# Reshaping a minibinder against SarZ

The starting design was an 83-residue, three-helix minibinder set against SarZ, an HTH-type transcriptional regulator from Clostridia.

Target sequence: MQLNQNSIEDILFEYVEQFRLIISPETWGNVLMECSKNEMLVLLFLYRKGESNMSQVAEYLNTPLNTATGIITRMENKKMVSRNRNSDDKRVVTIILTDIGKQQIDGIIKNFARYGQRLMDDLTQDELKILMCVMDKVLNMLRDVQHQDNQEMTKKIRKIPIE

Starting design: PSEEEREEARRVIAEKKEQIGIIYAILLELAGDSDRAWQKVLPFHYLSAMVVSKYLKEEKGVSEEEARKFADDVFDEFLALSQ

Predicted starting complex, target first:
Amino acid sequence: MQLNQNSIEDILFEYVEQFRLIISPETWGNVLMECSKNEMLVLLFLYRKGESNMSQVAEYLNTPLNTATGIITRMENKKMVSRNRNSDDKRVVTIILTDIGKQQIDGIIKNFARYGQRLMDDLTQDELKILMCVMDKVLNMLRDVQHQDNQEMTKKIRKIPIE
Amino acid sequence: PSEEEREEARRVIAEKKEQIGIIYAILLELAGDSDRAWQKVLPFHYLSAMVVSKYLKEEKGVSEEEARKFADDVFDEFLALSQ
Repeated sequence: MQLNQNSIEDILFEYVEQFRLIISPETWGNVLMECSKNEMLVLLFLYRKGESNMSQVAEYLNTPLNTATGIITRMENKKMVSRNRNSDDKRVVTIILTDIGKQQIDGIIKNFARYGQRLMDDLTQDELKILMCVMDKVLNMLRDVQHQDNQEMTKKIRKIPIE
Repeated sequence: PSEEEREEARRVIAEKKEQIGIIYAILLELAGDSDRAWQKVLPFHYLSAMVVSKYLKEEKGVSEEEARKFADDVFDEFLALSQ
């Protein structure tokens, strides 16, 4: 196989496009096709966290509180989330996924997990080690590129948490 | 497990979290800014998390509980990078 060194990014783009073309729109479900990025982020955030309040949503999205409130209202209208007000203290409002919202996300995750599991079942130990080795080499190369660009294109890479 | 084995597992887990974070940042940039670009990245998140979790368990002796925590932490980082 002959690869143009300058075409590595083109190969990565081709993989992304081929994966999208293979996975049908029905696999993604209607919720992903109708949700904005911020709405999808809230769905995933609530799926991970279980429940939240409006301040936590606003903090996660890095938006003003009134913007987060508008997003939640739109998602309620789509029946993906609901607000529960504490009967003892009306100031306590929790936001949760509805059954519809949970089922949509759960279905999508299960589909991807099923495809991933079939791949994992087919991978040998040697293939897995090779994948990790290739991943290490690619990332070291890309890290070198990022160091060269760090001074001129700091906005190109969002801040990556280092623990 | 010994203290050395626990420390090595923590070191490897931290290394893999950093590596996956770099992959996610690059994939998000390559996919562009459209709402549909996210649909391109989410499957790779699950695939990469599954592959690395399998490696941690089978080659580095990471427990099932630790591998699940790794996957959760990687998902949290994916959410943070996506905002």

Binder helix 2 supplied most of the interface, running from target Lys37 past Trp28 and Phe112 to Met120, Leu128 and Met132. Helix 1 lay beside target Asp136 and Leu139, and helix 3 met target Leu44, Arg48 and Tyr60. All structures and outcomes were computational predictions, with nothing measured in a laboratory.

## The helix 3 flank and the central helix

The first candidate combined Q39F, D76E and L79Q, and ranked far below the start. It had no reliable pose. Binder Gln39 had hydrogen-bonded to the backbone of target Leu32, Asp76 had paired with target Arg48, and Leu79 had rested against target Leu44 and Tyr60, so any of the changes could have been responsible.

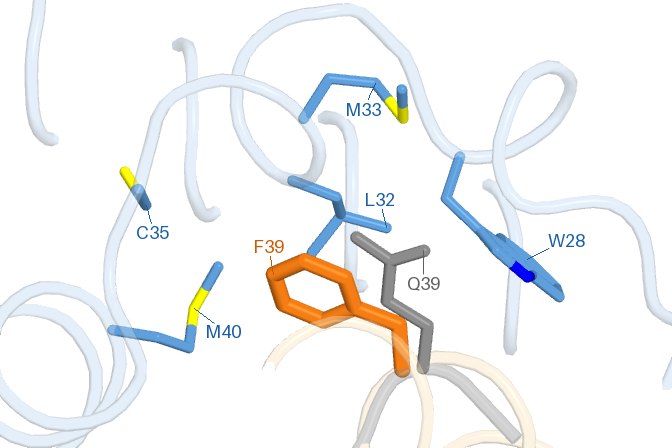
Q39F near target Trp28, Leu32 and Met33, with the old side chain gray, the new one orange and target residues blue. These views use one predicted model apiece and draw its polar contacts as dashes; only those that persist from model to model count as bonds in the text.

With E18Y, E58A and Q83L, computed binding also fell steeply. The original side chains had only grazed the target, so their contacts did not explain why the placement became uncertain.

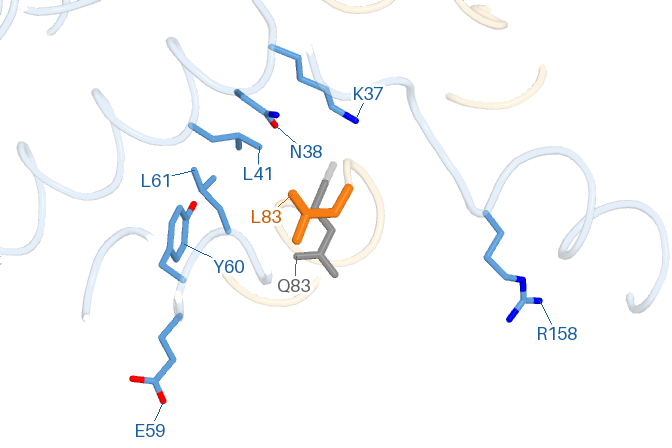
Q83L beside target Leu41, Tyr60 and Leu61.

R36K, K40I and L47I ranked higher, and this candidate became the working design. Binder position 40 traded a salt bridge with target Glu17 for nonpolar contact with target Phe19, suggesting that a hydrophobic side chain suited it. Binder Ile47 only brushed target Leu119, where leucine had packed, and position 36 still had no steady partner. No change could be credited alone.

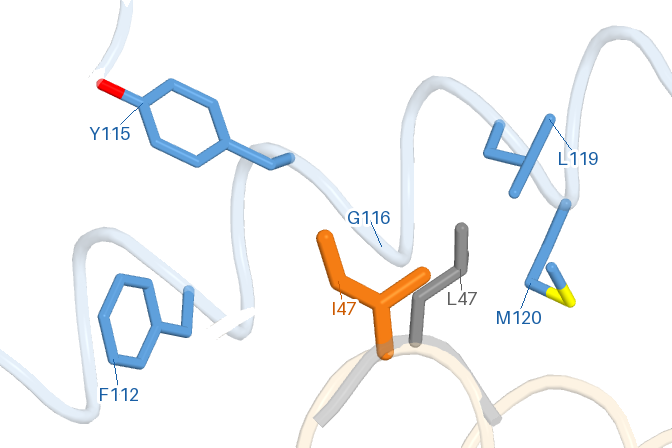
L47I among target Phe112, Tyr115, Gly116 and Leu119.

Computed binding went down with Q19F, F44I and I47L. Binder Leu47 regained target Leu119, but Ile44 found no steady contact. Binder Phe19 reached target Val138 while giving up glutamine's hydrogen bond to target Asp136, possibly a poor exchange.

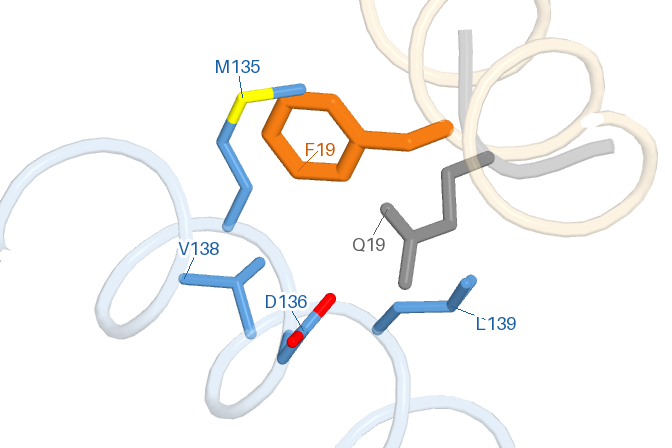
Q19F beside target Met135, Asp136, Val138 and Leu139.

K16L, I47V and M50Q ranked much lower, with no dependable pose. Leucine could not keep binder Lys16's salt bridge to target Asp136, and glutamine brought a polar amide where binder Met50 had covered target Ala113 and Gly116. Both were plausible costs.

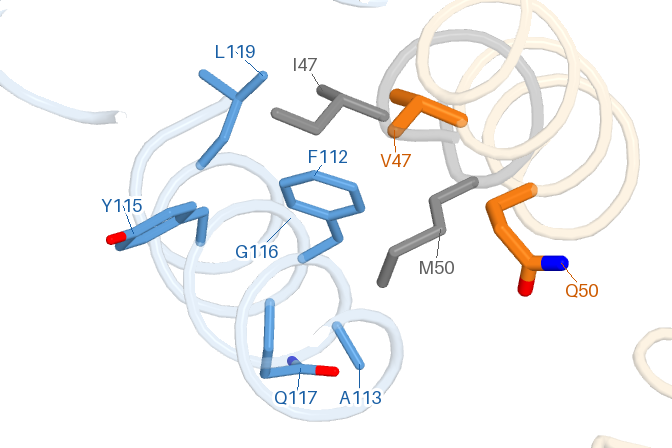
I47V and M50Q overlaid on the earlier pose, near target Ala113, Tyr115 and Gly116.

Pairing P43V with Q83F lowered computed binding. Binder Val43 kept target Phe112 but lost target Trp28, while the terminal Phe83 lay against target Leu61 and Asn62 instead of Tyr60. The pose shifted and binder Leu42 also left target Trp28, so reduced cover of that ring may have mattered.

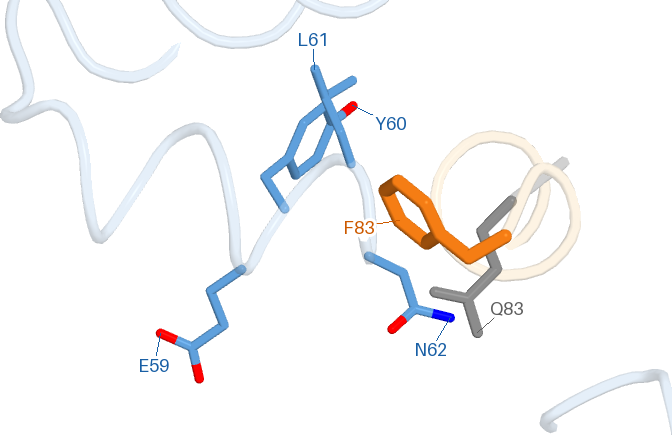
Q83F near target Tyr60, Leu61 and Asn62.

## The polar borders

The candidate carrying E15Q, Q19L and Y55I ranked far lower and could not be placed reliably. Neutralizing binder Glu15 might have eased repulsion from target Asp136, but Leu19 could not hydrogen-bond to that aspartate. Isoleucine also lacked the ring that binder Tyr55 had laid against target Leu128 and Met132.

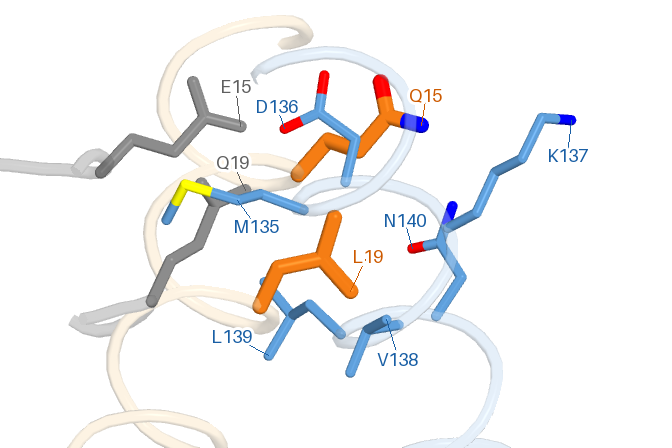
Q19L and E15Q overlaid on the earlier pose, near target Met135, Asp136 and Leu139.

D35K, E59D and L79F sent computed binding sharply down and left the pose unresolved. The changes put a positive charge near target Lys37, shortened the acid paired with target Lys129, and added bulk by target Leu44 and Arg48. Each could have hurt.

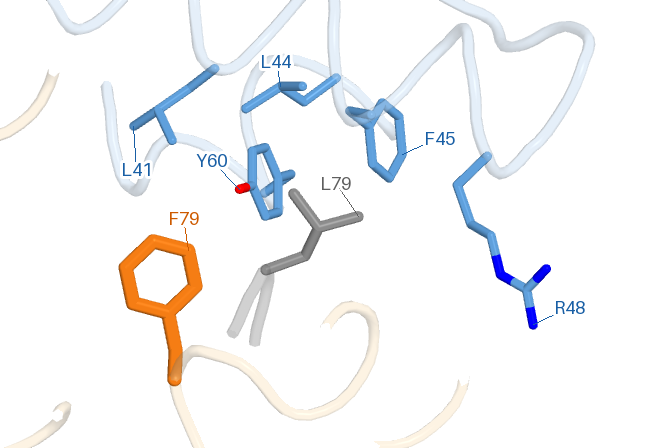
L79F overlaid on the earlier pose, near target Leu44, Arg48 and Tyr60.

## The aromatic patch and its surroundings

P43M and Y46V raised computed binding, and both were kept. Binder Met43 retained target Trp28 and Phe112 and added Tyr115, while the smaller Val46 held target Phe112 but released Ile109. Methionine's flexible chain fits well against aromatic rings and suits a helix better than proline, which may have helped.

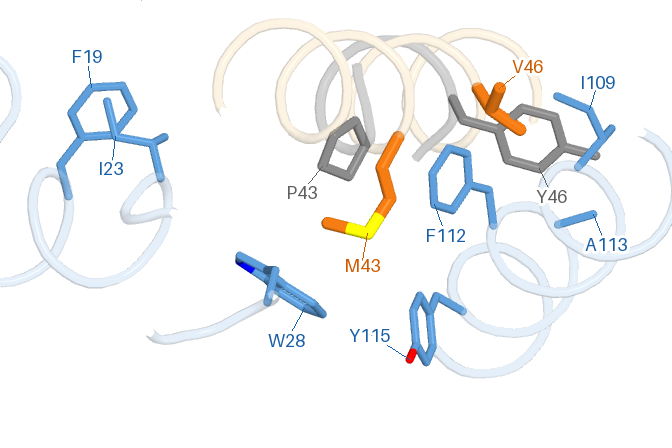
P43M and Y46V among target Trp28, Ile109, Phe112 and Tyr115.

S34F, W38D and F44Y ranked far below the new working design, without a trustworthy pose. Binder Trp38 had spanned target Lys37, Met40 and Leu41, whereas the other two positions had made little contact. Replacing its broad ring with a small acid seemed the likeliest cause.

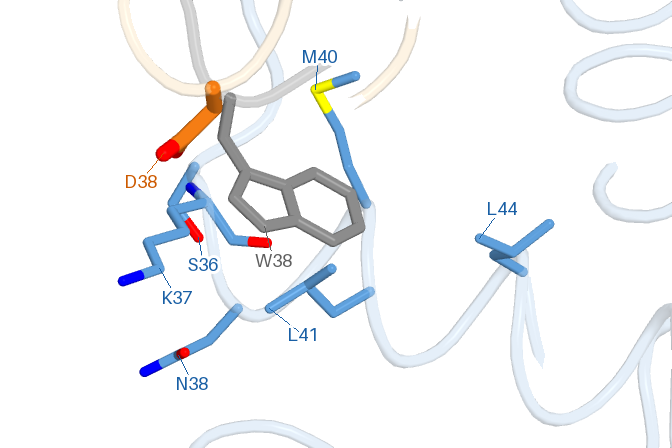
W38D beside target Lys37, Met40 and Leu41.

Computed binding declined with Q19S, D35E and V52F. Binder Glu35 preserved aspartate's contacts, and Phe52 added target Met135. Binder Ser19, however, lost the hydrogen bond to target Asp136 and scarcely reached target Leu139, suggesting that glutamine's length was useful.

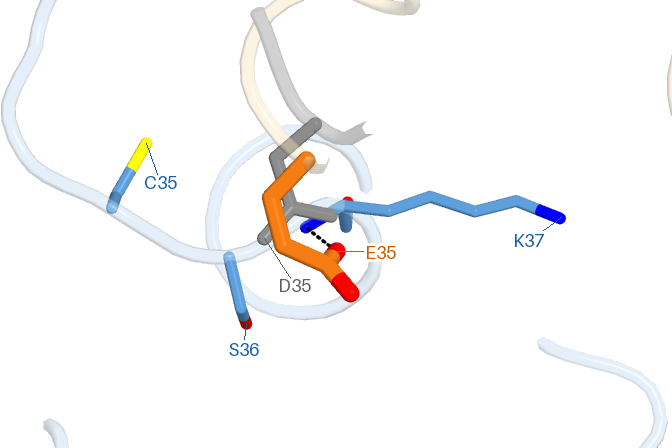
D35E beside target Cys35, Ser36 and Lys37.

E18Y, L30E and Y55K ranked much lower, and no convincing placement emerged. Binder Glu18 had formed a salt bridge with target Arg143, which tyrosine could not replace. Binder Lys55 brought charge to a position facing target Leu128 and Met132, probably a poor match.

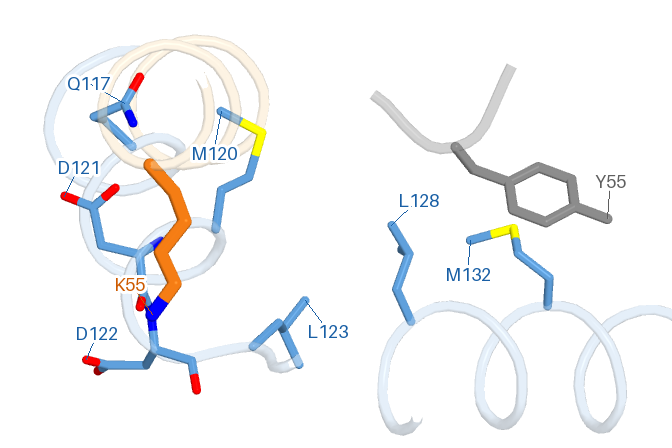
Y55K overlaid on the earlier pose, near target Met120, Leu128 and Met132.

D35W with I40L left computed binding about level, and neither was kept. Binder Trp35 extended to target Leu32 and Met40, while Leu40 retained target Trp28 but lost Ile23 and Leu32. Gains and losses may have cancelled.

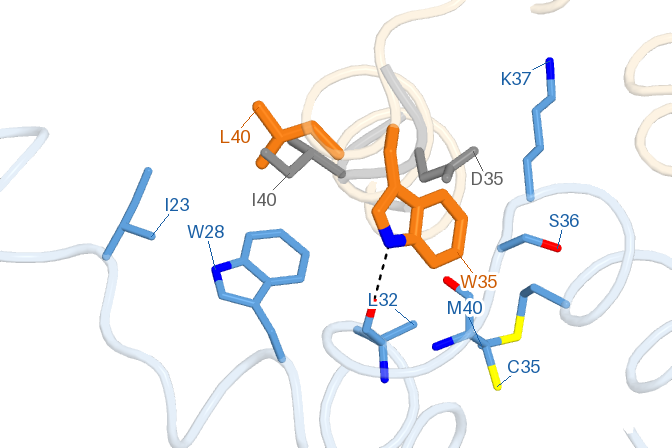
D35W and I40L near target Ile23, Trp28, Leu32 and Lys37.

## The nonpolar faces of the helices

V51L and E58D ranked higher and entered the working design. Valine at binder position 51 had only skimmed a hydrophobic pocket, whereas leucine settled against target Leu119, Met120 and Leu128. Binder Asp58 remained peripheral, so better filling of the pocket was the likelier explanation. The gain came despite binder Glu59 losing its salt bridge to target Lys129.

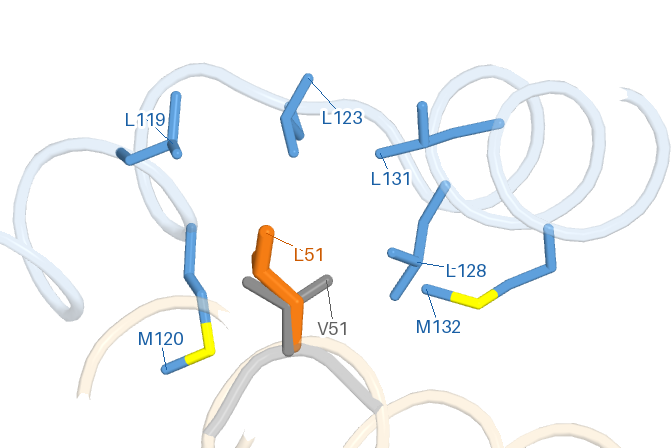
V51L among target Leu119, Met120, Leu128 and Met132.

Computed binding dropped greatly with L42I and F75E. Binder Ile42 added target Met40 and Leu44, and Glu75 formed a salt bridge with target Arg48. These gains apparently could not replace binder Phe75's ring against target Leu44 and Arg48, although binder Ile47 also lost its packing with target Tyr115.

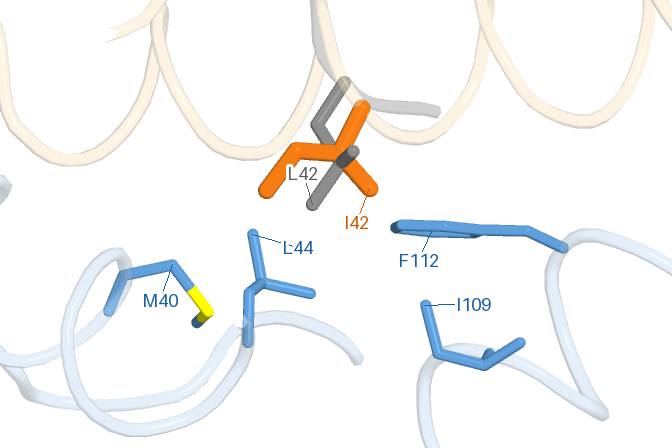
L42I among target Met40, Leu44, Ile109 and Phe112.

The I47M and D58N candidate ranked far lower. Binder Met47 still met target Tyr115 and Gly116, and Asn58 still grazed target Gln125. The contacts left this fall unexplained.

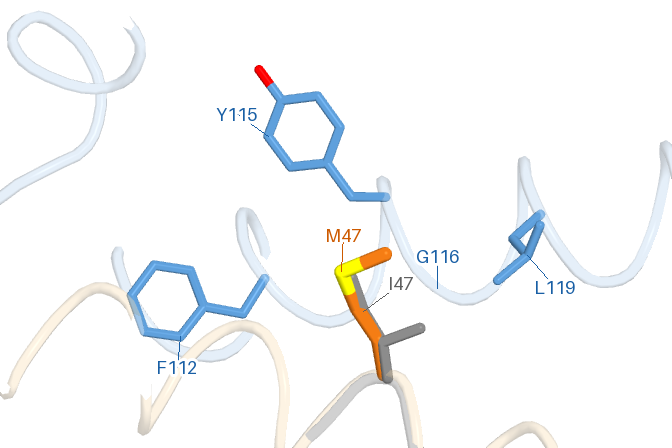
I47M beside target Phe112, Tyr115, Gly116 and Leu119.

K36M and L51S also cut computed binding sharply. Binder Met36 touched target Ile23 and Pro25 instead of Leu32, while Ser51 lost close contact with target Leu119, Met120 and Leu128. A small polar side chain probably left that pocket underfilled, consistent with the earlier gain when leucine replaced valine.

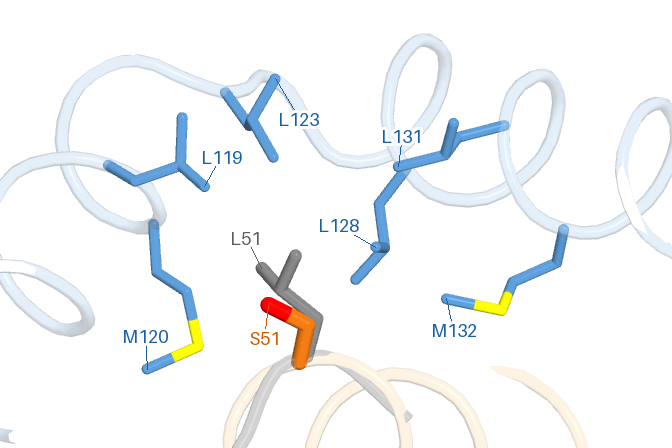
L51S among target Leu119, Met120, Leu128 and Met132.

With A9G, A49T and K60Y, computed binding went up, and all three were kept. None of these binder positions touched the target steadily, before or after. Elsewhere, binder Leu27, Leu30 and Ala31 gained contact with target Ile23, while binder Trp38 lost target Met40 and Leu41. An indirect adjustment of the helices was possible, but the cause remained unclear.

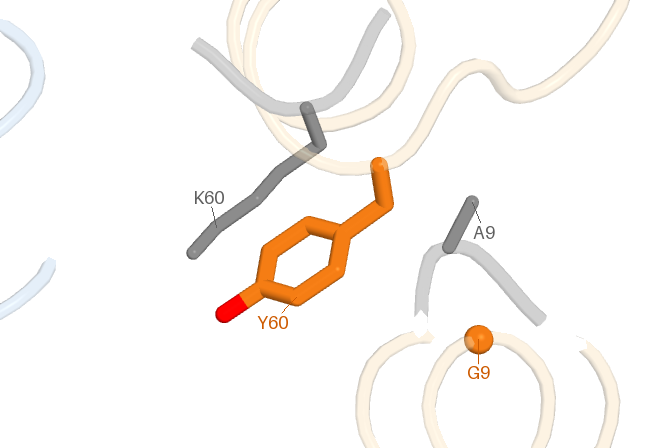
A9G and K60Y, with no target residue close enough to be drawn.

## The whole interface

That last candidate was the best overall and ranked far above the start, with a confidently predicted interface. It carried A9G, R36K, K40I, P43M, Y46V, L47I, A49T, V51L, E58D and K60Y.

Final design: PSEEEREEGRRVIAEKKEQIGIIYAILLELAGDSDKAWQIVLMFHVISTMLVSKYLKDEYGVSEEEARKFADDVFDEFLALSQ

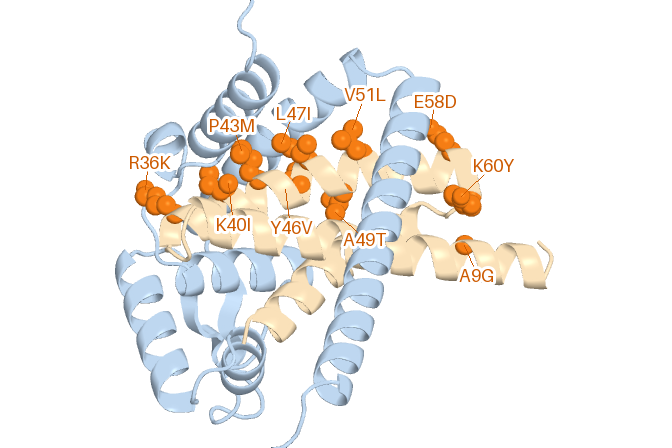
The final complex, with the target pale blue, the binder pale orange and side chains that differ from the start as orange spheres.

Because changes always came in groups, preferences at single positions remained inferences. The predictions favored a hydrophobic stripe along binder helix 2: Ile40 against target Ile23 and Trp28, flexible Met43 among target Trp28, Phe112 and Tyr115, and branched Val46 and Ile47 alongside. Farther along, they favored binder Met50 over target Ala113 and Gly116, Leu51 filling the pocket at target Leu119, Met120 and Leu128, and aromatic Tyr55 against target Leu128 and Met132.

Around this stripe, the predictions favored keeping the rings of binder Trp38, by target Lys37, and Phe75, by target Leu44, with aliphatic Leu79 against target Tyr60. They also favored matched polar partners: binder Lys16 and Gln19 for target Asp136, and binder Glu18, Glu59 and Asp76 for target Arg143, Lys129 and Arg48, respectively. The changes to avoid were those that put polar or charged side chains on the nonpolar patches, stripped away the contacting rings at binder positions 38, 55 and 75, or removed a partner of target Asp136.